The target is bacterial ribonuclease H, an enzyme that cleaves the RNA strand of RNA-DNA hybrids.

Target sequence: MMDKVYIYTDGACSGNPGKGGWGCILKYRGHEKELSGYCADTTNNRMELTAAIKGLQALKKPCHVALITDSRYVQQGINEWVNGWIARGWKTASQQPVKNVDLWQQLVIERDRHLSIDWQWVKGHAGHPENERADTLATDAVKNERGLSDE

The starting binder is a 65-residue minibinder: QSIANLSPEELRAFAEDLRKMREEVGAELFSAALTQVLSEMPPDMKMSAEAFRDELEKAIRKRQQ

Folding the sequences together gives this model.
Amino acid sequence: MMDKVYIYTDGACSGNPGKGGWGCILKYRGHEKELSGYCADTTNNRMELTAAIKGLQALKKPCHVALITDSRYVQQGINEWVNGWIARGWKTASQQPVKNVDLWQQLVIERDRHLSIDWQWVKGHAGHPENERADTLATDAVKNERGLSDE
Amino acid sequence: QSIANLSPEELRAFAEDLRKMREEVGAELFSAALTQVLSEMPPDMKMSAEAFRDELEKAIRKRQQ
């Protein structure tokens, strides 16, 4: 059995655009760490991407990772779309700029820094305690206009 | 399978699922969630019908909180 770091991520946003928050929980060998942050003018998908980036950045050494998200945008993007975008110089097939390219580029850097990442999707609010806790971290950051990792 | 590649039968089933969802949550909330998901959709419509529905359901739940 491969020894993995588990990262549970979620994003929240009060509008489109609007006040946003991100949250993640890292688990390794019975140890847990919680991270969260606030962003005043953002979107839900930007917060979902940010949660994944921040979770991976918290690991100081290359790891075997399982990253769990309720975002189809993140999971399908990293598994199915991003390689095509890279090949086209961060343009769509119709030669339009890729949205959120700044965060996608950061996520690719973090992906490539680790030994392996298993990108898993779970249905949100469907009885997954760590996903629900990550959601709470994100929504609390919005409400408080500050996350645990801010300041 | 992306939404762009659905058969006519699959497209009708997908449309029916959306109509049922709209009836269940109300037109105003459904429209806001749908607008959000569409505004953030990849330009090439590469998202599968299942993934699109999952994103739409998530947007609805977040707005109901």

The site on the target includes an acidic cluster (D10, E48, D70, D135), the basic residues R72 and K123, an aromatic patch around W81, and a polar region around N16 and N45. The binder meets it with its second and third helices and the loop between them. All structures and binding outcomes here come from computation, and none has been measured experimentally. Each design is made from the best one so far, called the incumbent, and is compared with it.

What happens with P43->Y in the binder's loop and A51->L in its third helix?

Result: The pair is predicted to weaken binding, and the starting design stays. Position 43 trades its contact with target T92 for one with Q96. L51 keeps alanine's contact with target R72 and also reaches Q76 and W81, while binder M47 loses W81. Leucine may be crowding its neighbour, but either substitution could be responsible.

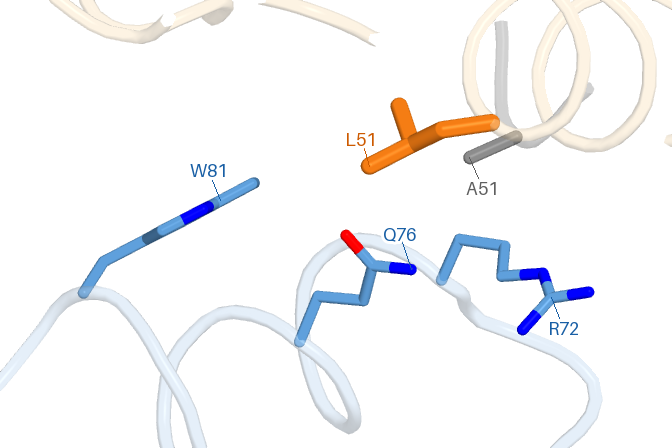
A51->L beside target R72, Q76 and W81, with the old side chain gray, the new one orange and target residues blue. Here and below, any dashes link polar atoms that lie close in one sampled model; the text goes by what most predictions agree on, which may be fewer bonds.

How does E55->D, in the third helix, fare?

Result: Predicted binding is about the same, so the incumbent keeps E55. Aspartate still lies against target R72 and hydrogen-bonds to its backbone, adding a bond to the backbone of Y73. Either length of acidic side chain apparently serves here.

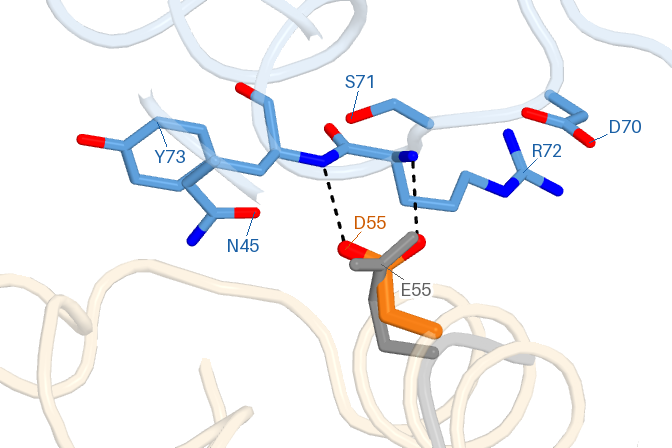
E55->D with target S71, R72 and Y73.

What follows from D44->Y in the loop and Q65->L at the binder's C-terminus?

Result: This design is predicted to bind worse and is set aside. D44 hydrogen-bonds to the backbone of target A93, whereas tyrosine finds no lasting partner. Q65 hydrogen-bonds to target H125, whereas leucine only grazes T139. Losing either polar link, or both, could account for the decline.

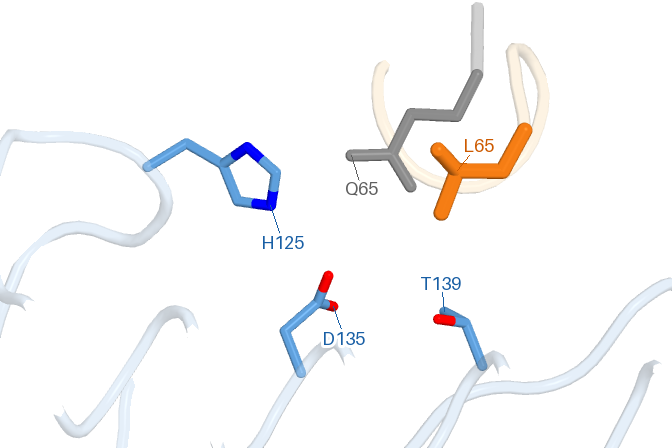
Q65->L with target H125, D135 and T139.

What if the loop takes K46->F and the third helix E55->A?

Result: Together they are expected to reduce affinity greatly, and neither is kept. Replacing K46 removes a positive charge near target R88, but phenylalanine does not take over the lysine's contact with W81. A55 gives up both the packing against target R72 and the bond to its backbone. Since aspartate is tolerated at 55, the missing carboxylate is a plausible cause, though K46->F may share the blame.

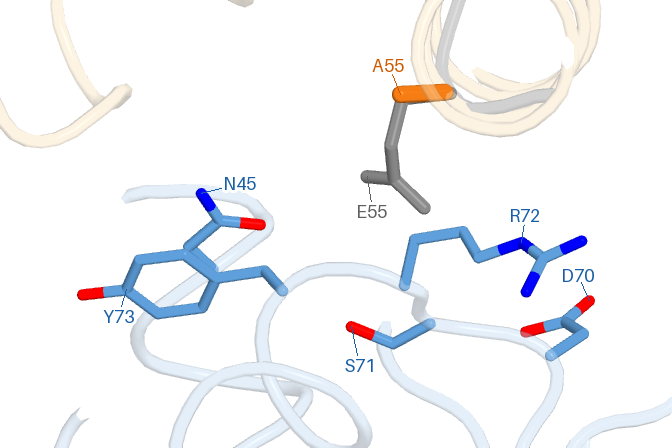
E55->A near target S71, R72 and Y73.

How do E50->D and K58->Y, both in the third helix, affect the design?

Result: They are predicted to impair binding severely, so the incumbent stands. The shorter D50 loses the salt bridge to target R72. Tyrosine at 58 rests against target E48, D70 and S71 and hydrogen-bonds to E48, but an uncharged ring cannot replace lysine's salt bridges to E48 and D70. Lost charge pairing is the likely cost, with each position's share unresolved.

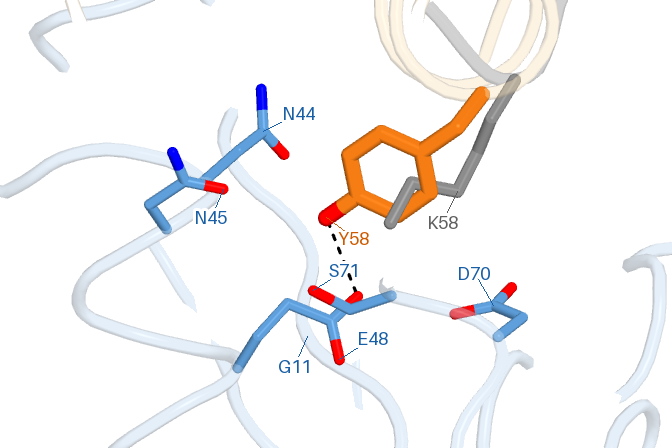
K58->Y with target E48, D70 and S71.

What does E40->R do in the second helix?

Result: The binder is predicted to bind far worse, and E40 stays. The glutamate sits against target N45 and hydrogen-bonds to it. With arginine, the complex cannot be modelled reliably, so there are no new contacts to interpret. A longer, positive side chain may simply not fit this polar spot.

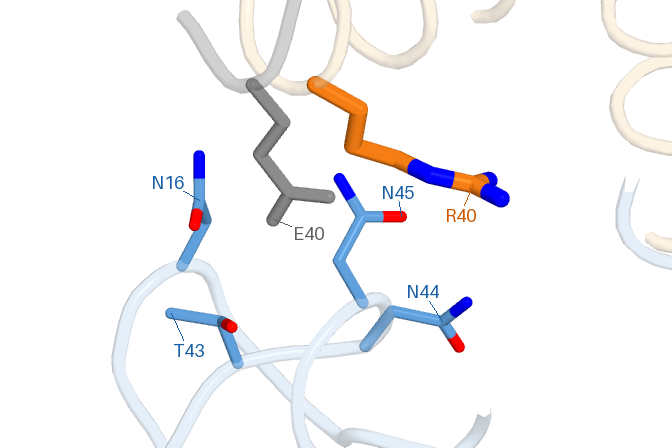
E40->R with target N16, T43, N44 and N45.

And M47->F, in the loop?

Result: This substitution is predicted to improve binding, and the design becomes the incumbent. Methionine touches only target W81, while phenylalanine lies against R72, Y73, Q76 and W81. Binder P42 also gains contact with target Y73, although binder E50 loses its salt bridge to R72. A broad, rigid ring probably fills this partly aromatic surface better than a flexible chain.

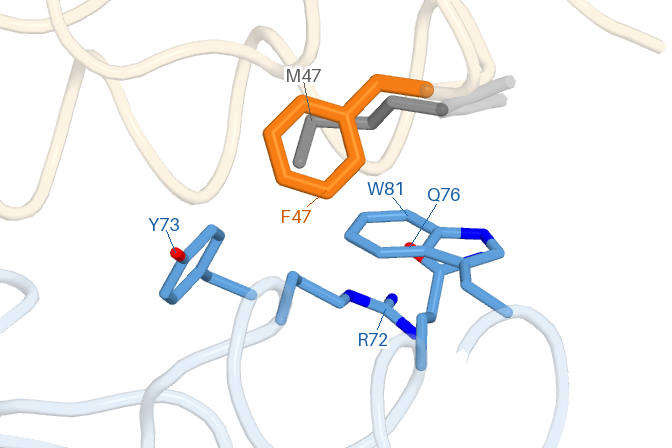
M47->F among target R72, Y73, Q76 and W81.

What is the effect of S39->K in the second helix?

Result: Affinity is expected to stay much the same, and S39 is retained. Lysine loses serine's hydrogen bond to target N16, but the bond from the binder's backbone to target K99 survives, as it needs no particular side chain. Binder E40 gains contact with N16, which may offset the loss.

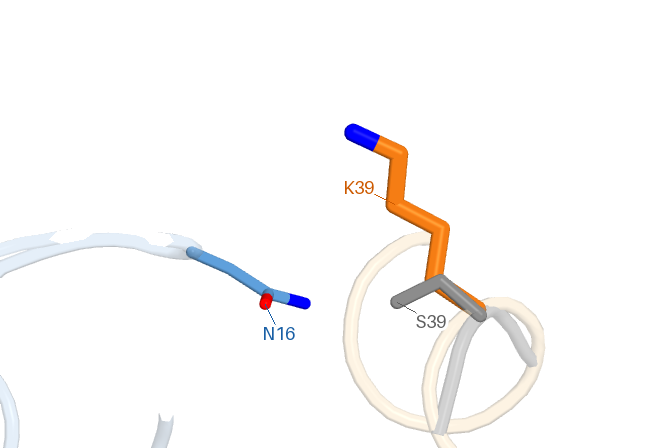
S39->K beside target N16.

What about R22->K in the first helix with A49->P in the third?

Result: Predicted binding is essentially unchanged, and the pair is not adopted. Neither position holds a contact with the target before or after. Elsewhere, binder D44 gains a salt bridge to target R88, while binder P42 and K46 leave W81, shifts that may roughly cancel.

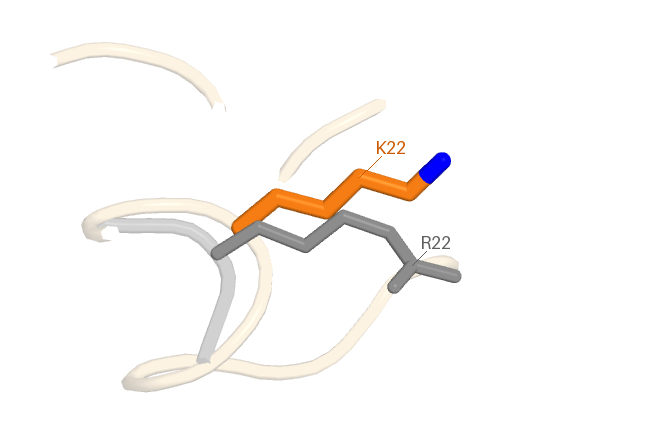
R22->K, with no target residue near enough to draw.

How does the design respond to K58->E in the third helix?

Result: The substitution is predicted to weaken binding sharply and is discarded. Lysine forms salt bridges with target E48 and D70, whereas glutamate puts a negative charge beside those residues and D10. Attraction presumably turns into repulsion. The earlier design containing Y58 is also consistent with a need for positive charge here.

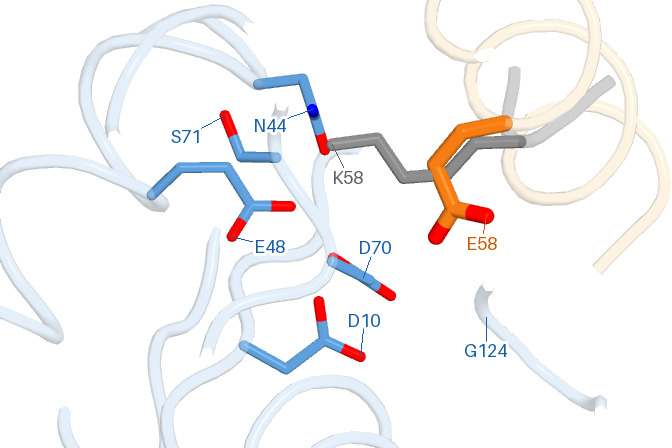
K58->E with target D10, E48 and D70.

What comes of D54->W, one turn earlier in that helix?

Result: A large drop in affinity is expected, so D54 remains. In the incumbent, aspartate forms salt bridges with target R72 and K123 and lies against R72 and W121. Tryptophan keeps only the W121 contact. This suggests that pairing with the basic residues matters more here than added aromatic surface.

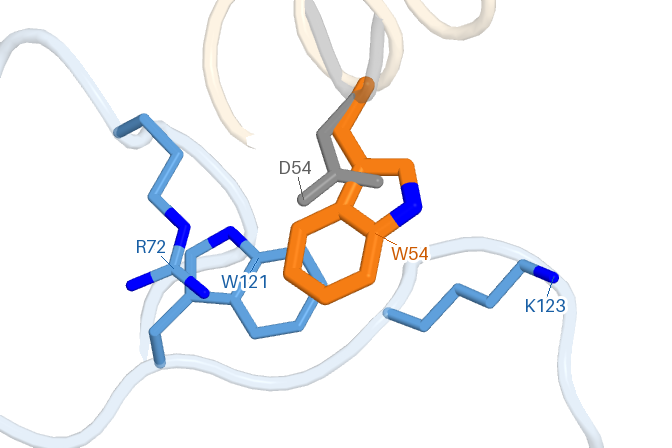
D54->W with target R72, W121 and K123.

Where does F47->N, in the loop, leave the design?

Result: It is predicted to bind worse, and F47 is kept. Phenylalanine's contacts with target R72, Y73, Q76 and W81 disappear, and the small, polar asparagine makes no stable ones of its own. Taken together, the three residues seen at 47 suggest a preference for a large hydrophobic side chain.

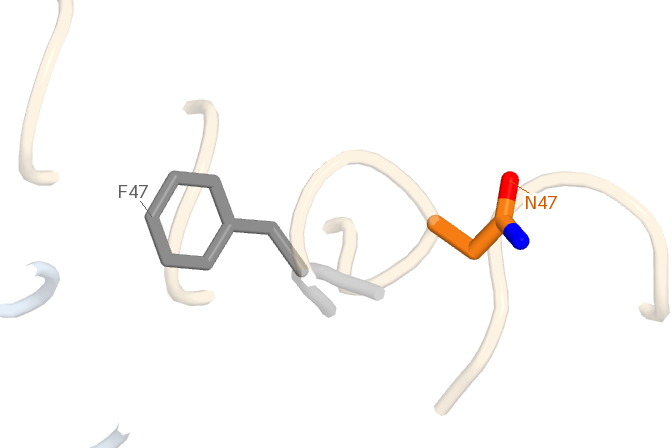
F47->N, with the old binder laid onto the new pose and no target residue near enough to draw.

What happens when R22->K in the first helix is combined with P42->E in the loop?

Result: The combination is predicted to strengthen binding, and both substitutions enter the incumbent. Position 22 still does not engage the target. Proline at 42 rests on target Y73 and W81, while glutamate lies along V98 and K99 and hydrogen-bonds to the K99 backbone. New hydrogen bonds also join the backbone of binder M41 to target K99, and binder D44 to target W85. Removing proline may let the loop settle differently, though P42->E is not tested alone.

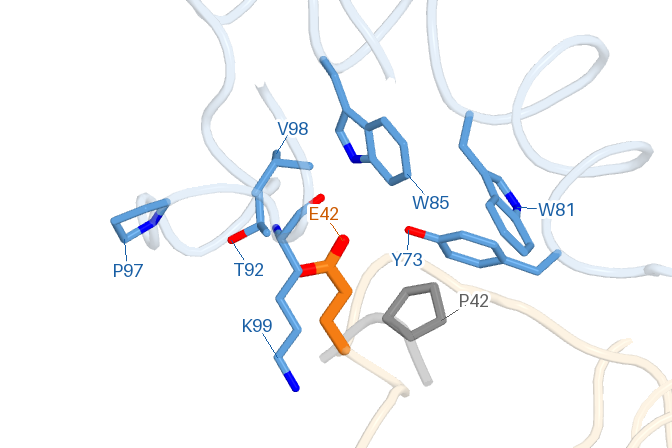
P42->E with target Y73, W81, V98 and K99.

How do S39->H in the second helix and D44->M in the loop fare?

Result: This pair is predicted to impair binding greatly and is dropped. Histidine keeps the backbone bond to target K99 but loses the bond to N16. Methionine loses everything D44 now provides: hydrogen bonds to target W85 and the A93 backbone, a salt bridge to R88, and packing against W85 and T92. Because S39->K gives up the N16 bond with little effect, D44->M is the likelier cause, although histidine may carry its own cost.

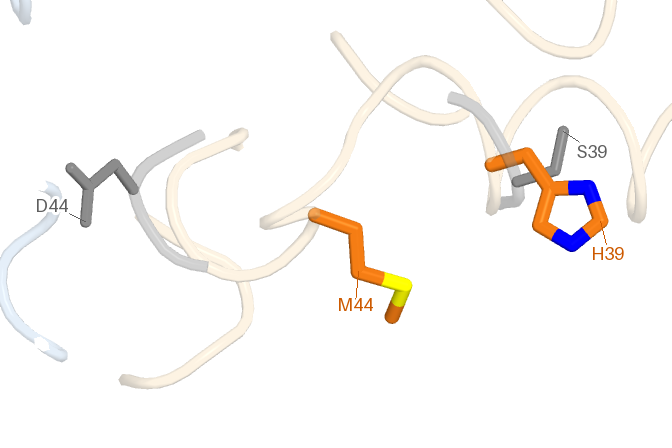
D44->M and S39->H, with the old binder laid onto the new pose and no target residue close enough to show.

What does E16->K, in the first helix, do?

Result: No real change in affinity is expected, and the incumbent keeps E16. Neither side chain has a lasting contact with the target, which probably explains why the charge reversal is tolerated. Binder D44 loses its salt bridge to target R88, apparently at little cost.

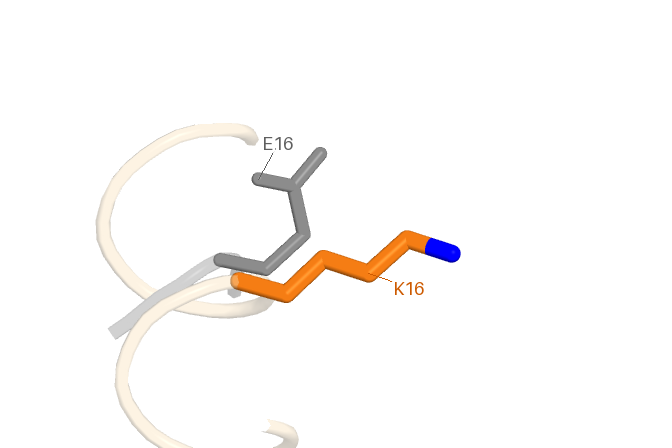
E16->K, with no target residue close enough to show.

And E23->K in the first helix with A49->P in the third?

Result: These substitutions are expected to enhance affinity, and both are carried forward. Neither position engages the target directly, before or after. Elsewhere, binder E40 gains a hydrogen bond to target T43 and loses one to N45. Binder E42 and D44 gain contact with target W85 and W81 respectively, while binder F47 leaves W81. These exchanges do not clearly explain the gain, and neither substitution can be credited alone.

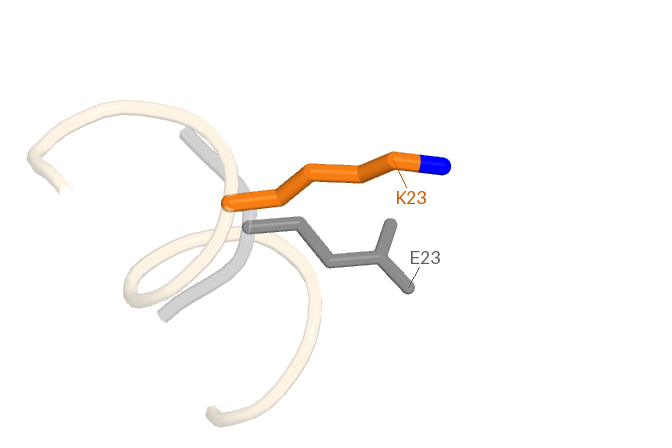
E23->K, with no target residue near enough to appear.

Which design is best overall?

It is the one carrying R22->K, E23->K, P42->E, M47->F and A49->P. It is predicted to bind far better than the starting design, and its interface is modelled with confidence.

Final sequence: QSIANLSPEELRAFAEDLRKMKKEVGAELFSAALTQVLSEMEPDMKFSPEAFRDELEKAIRKRQQ

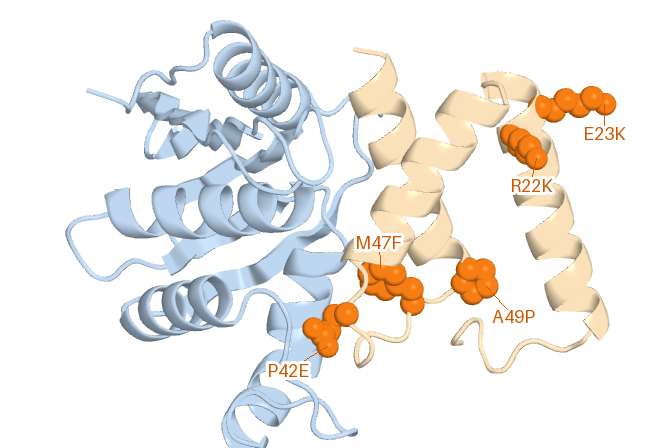
The whole final complex, with the target pale blue, the binder pale orange and side chains that differ from the start as orange spheres.

What does this target want from a binder?

Along the third helix, the predictions favor complementary charges: lysine at 58 facing target E48 and D70, and aspartate at 54 facing target R72 and K123. Either acidic residue suits 55, where it bonds to the backbone of target R72. Binder E57 and K62 extend the charge pairing, though neither is varied here.

In the second helix and loop, the predictions favor glutamate at 40 beside target N45 and a large hydrophobic ring at 47 against target R72 and Q76. Glutamate at 42 and aspartate at 44, both bonded to the target's backbone, are also favored, on the weaker evidence of paired substitutions.

The changes to avoid are charge reversals at 40 and 58, a small polar residue at 47, and bulky neutral side chains at 54 and probably at 44 and 58. Position 39 tolerates lysine, as do the first-helix positions tried, which make no lasting contact with the target.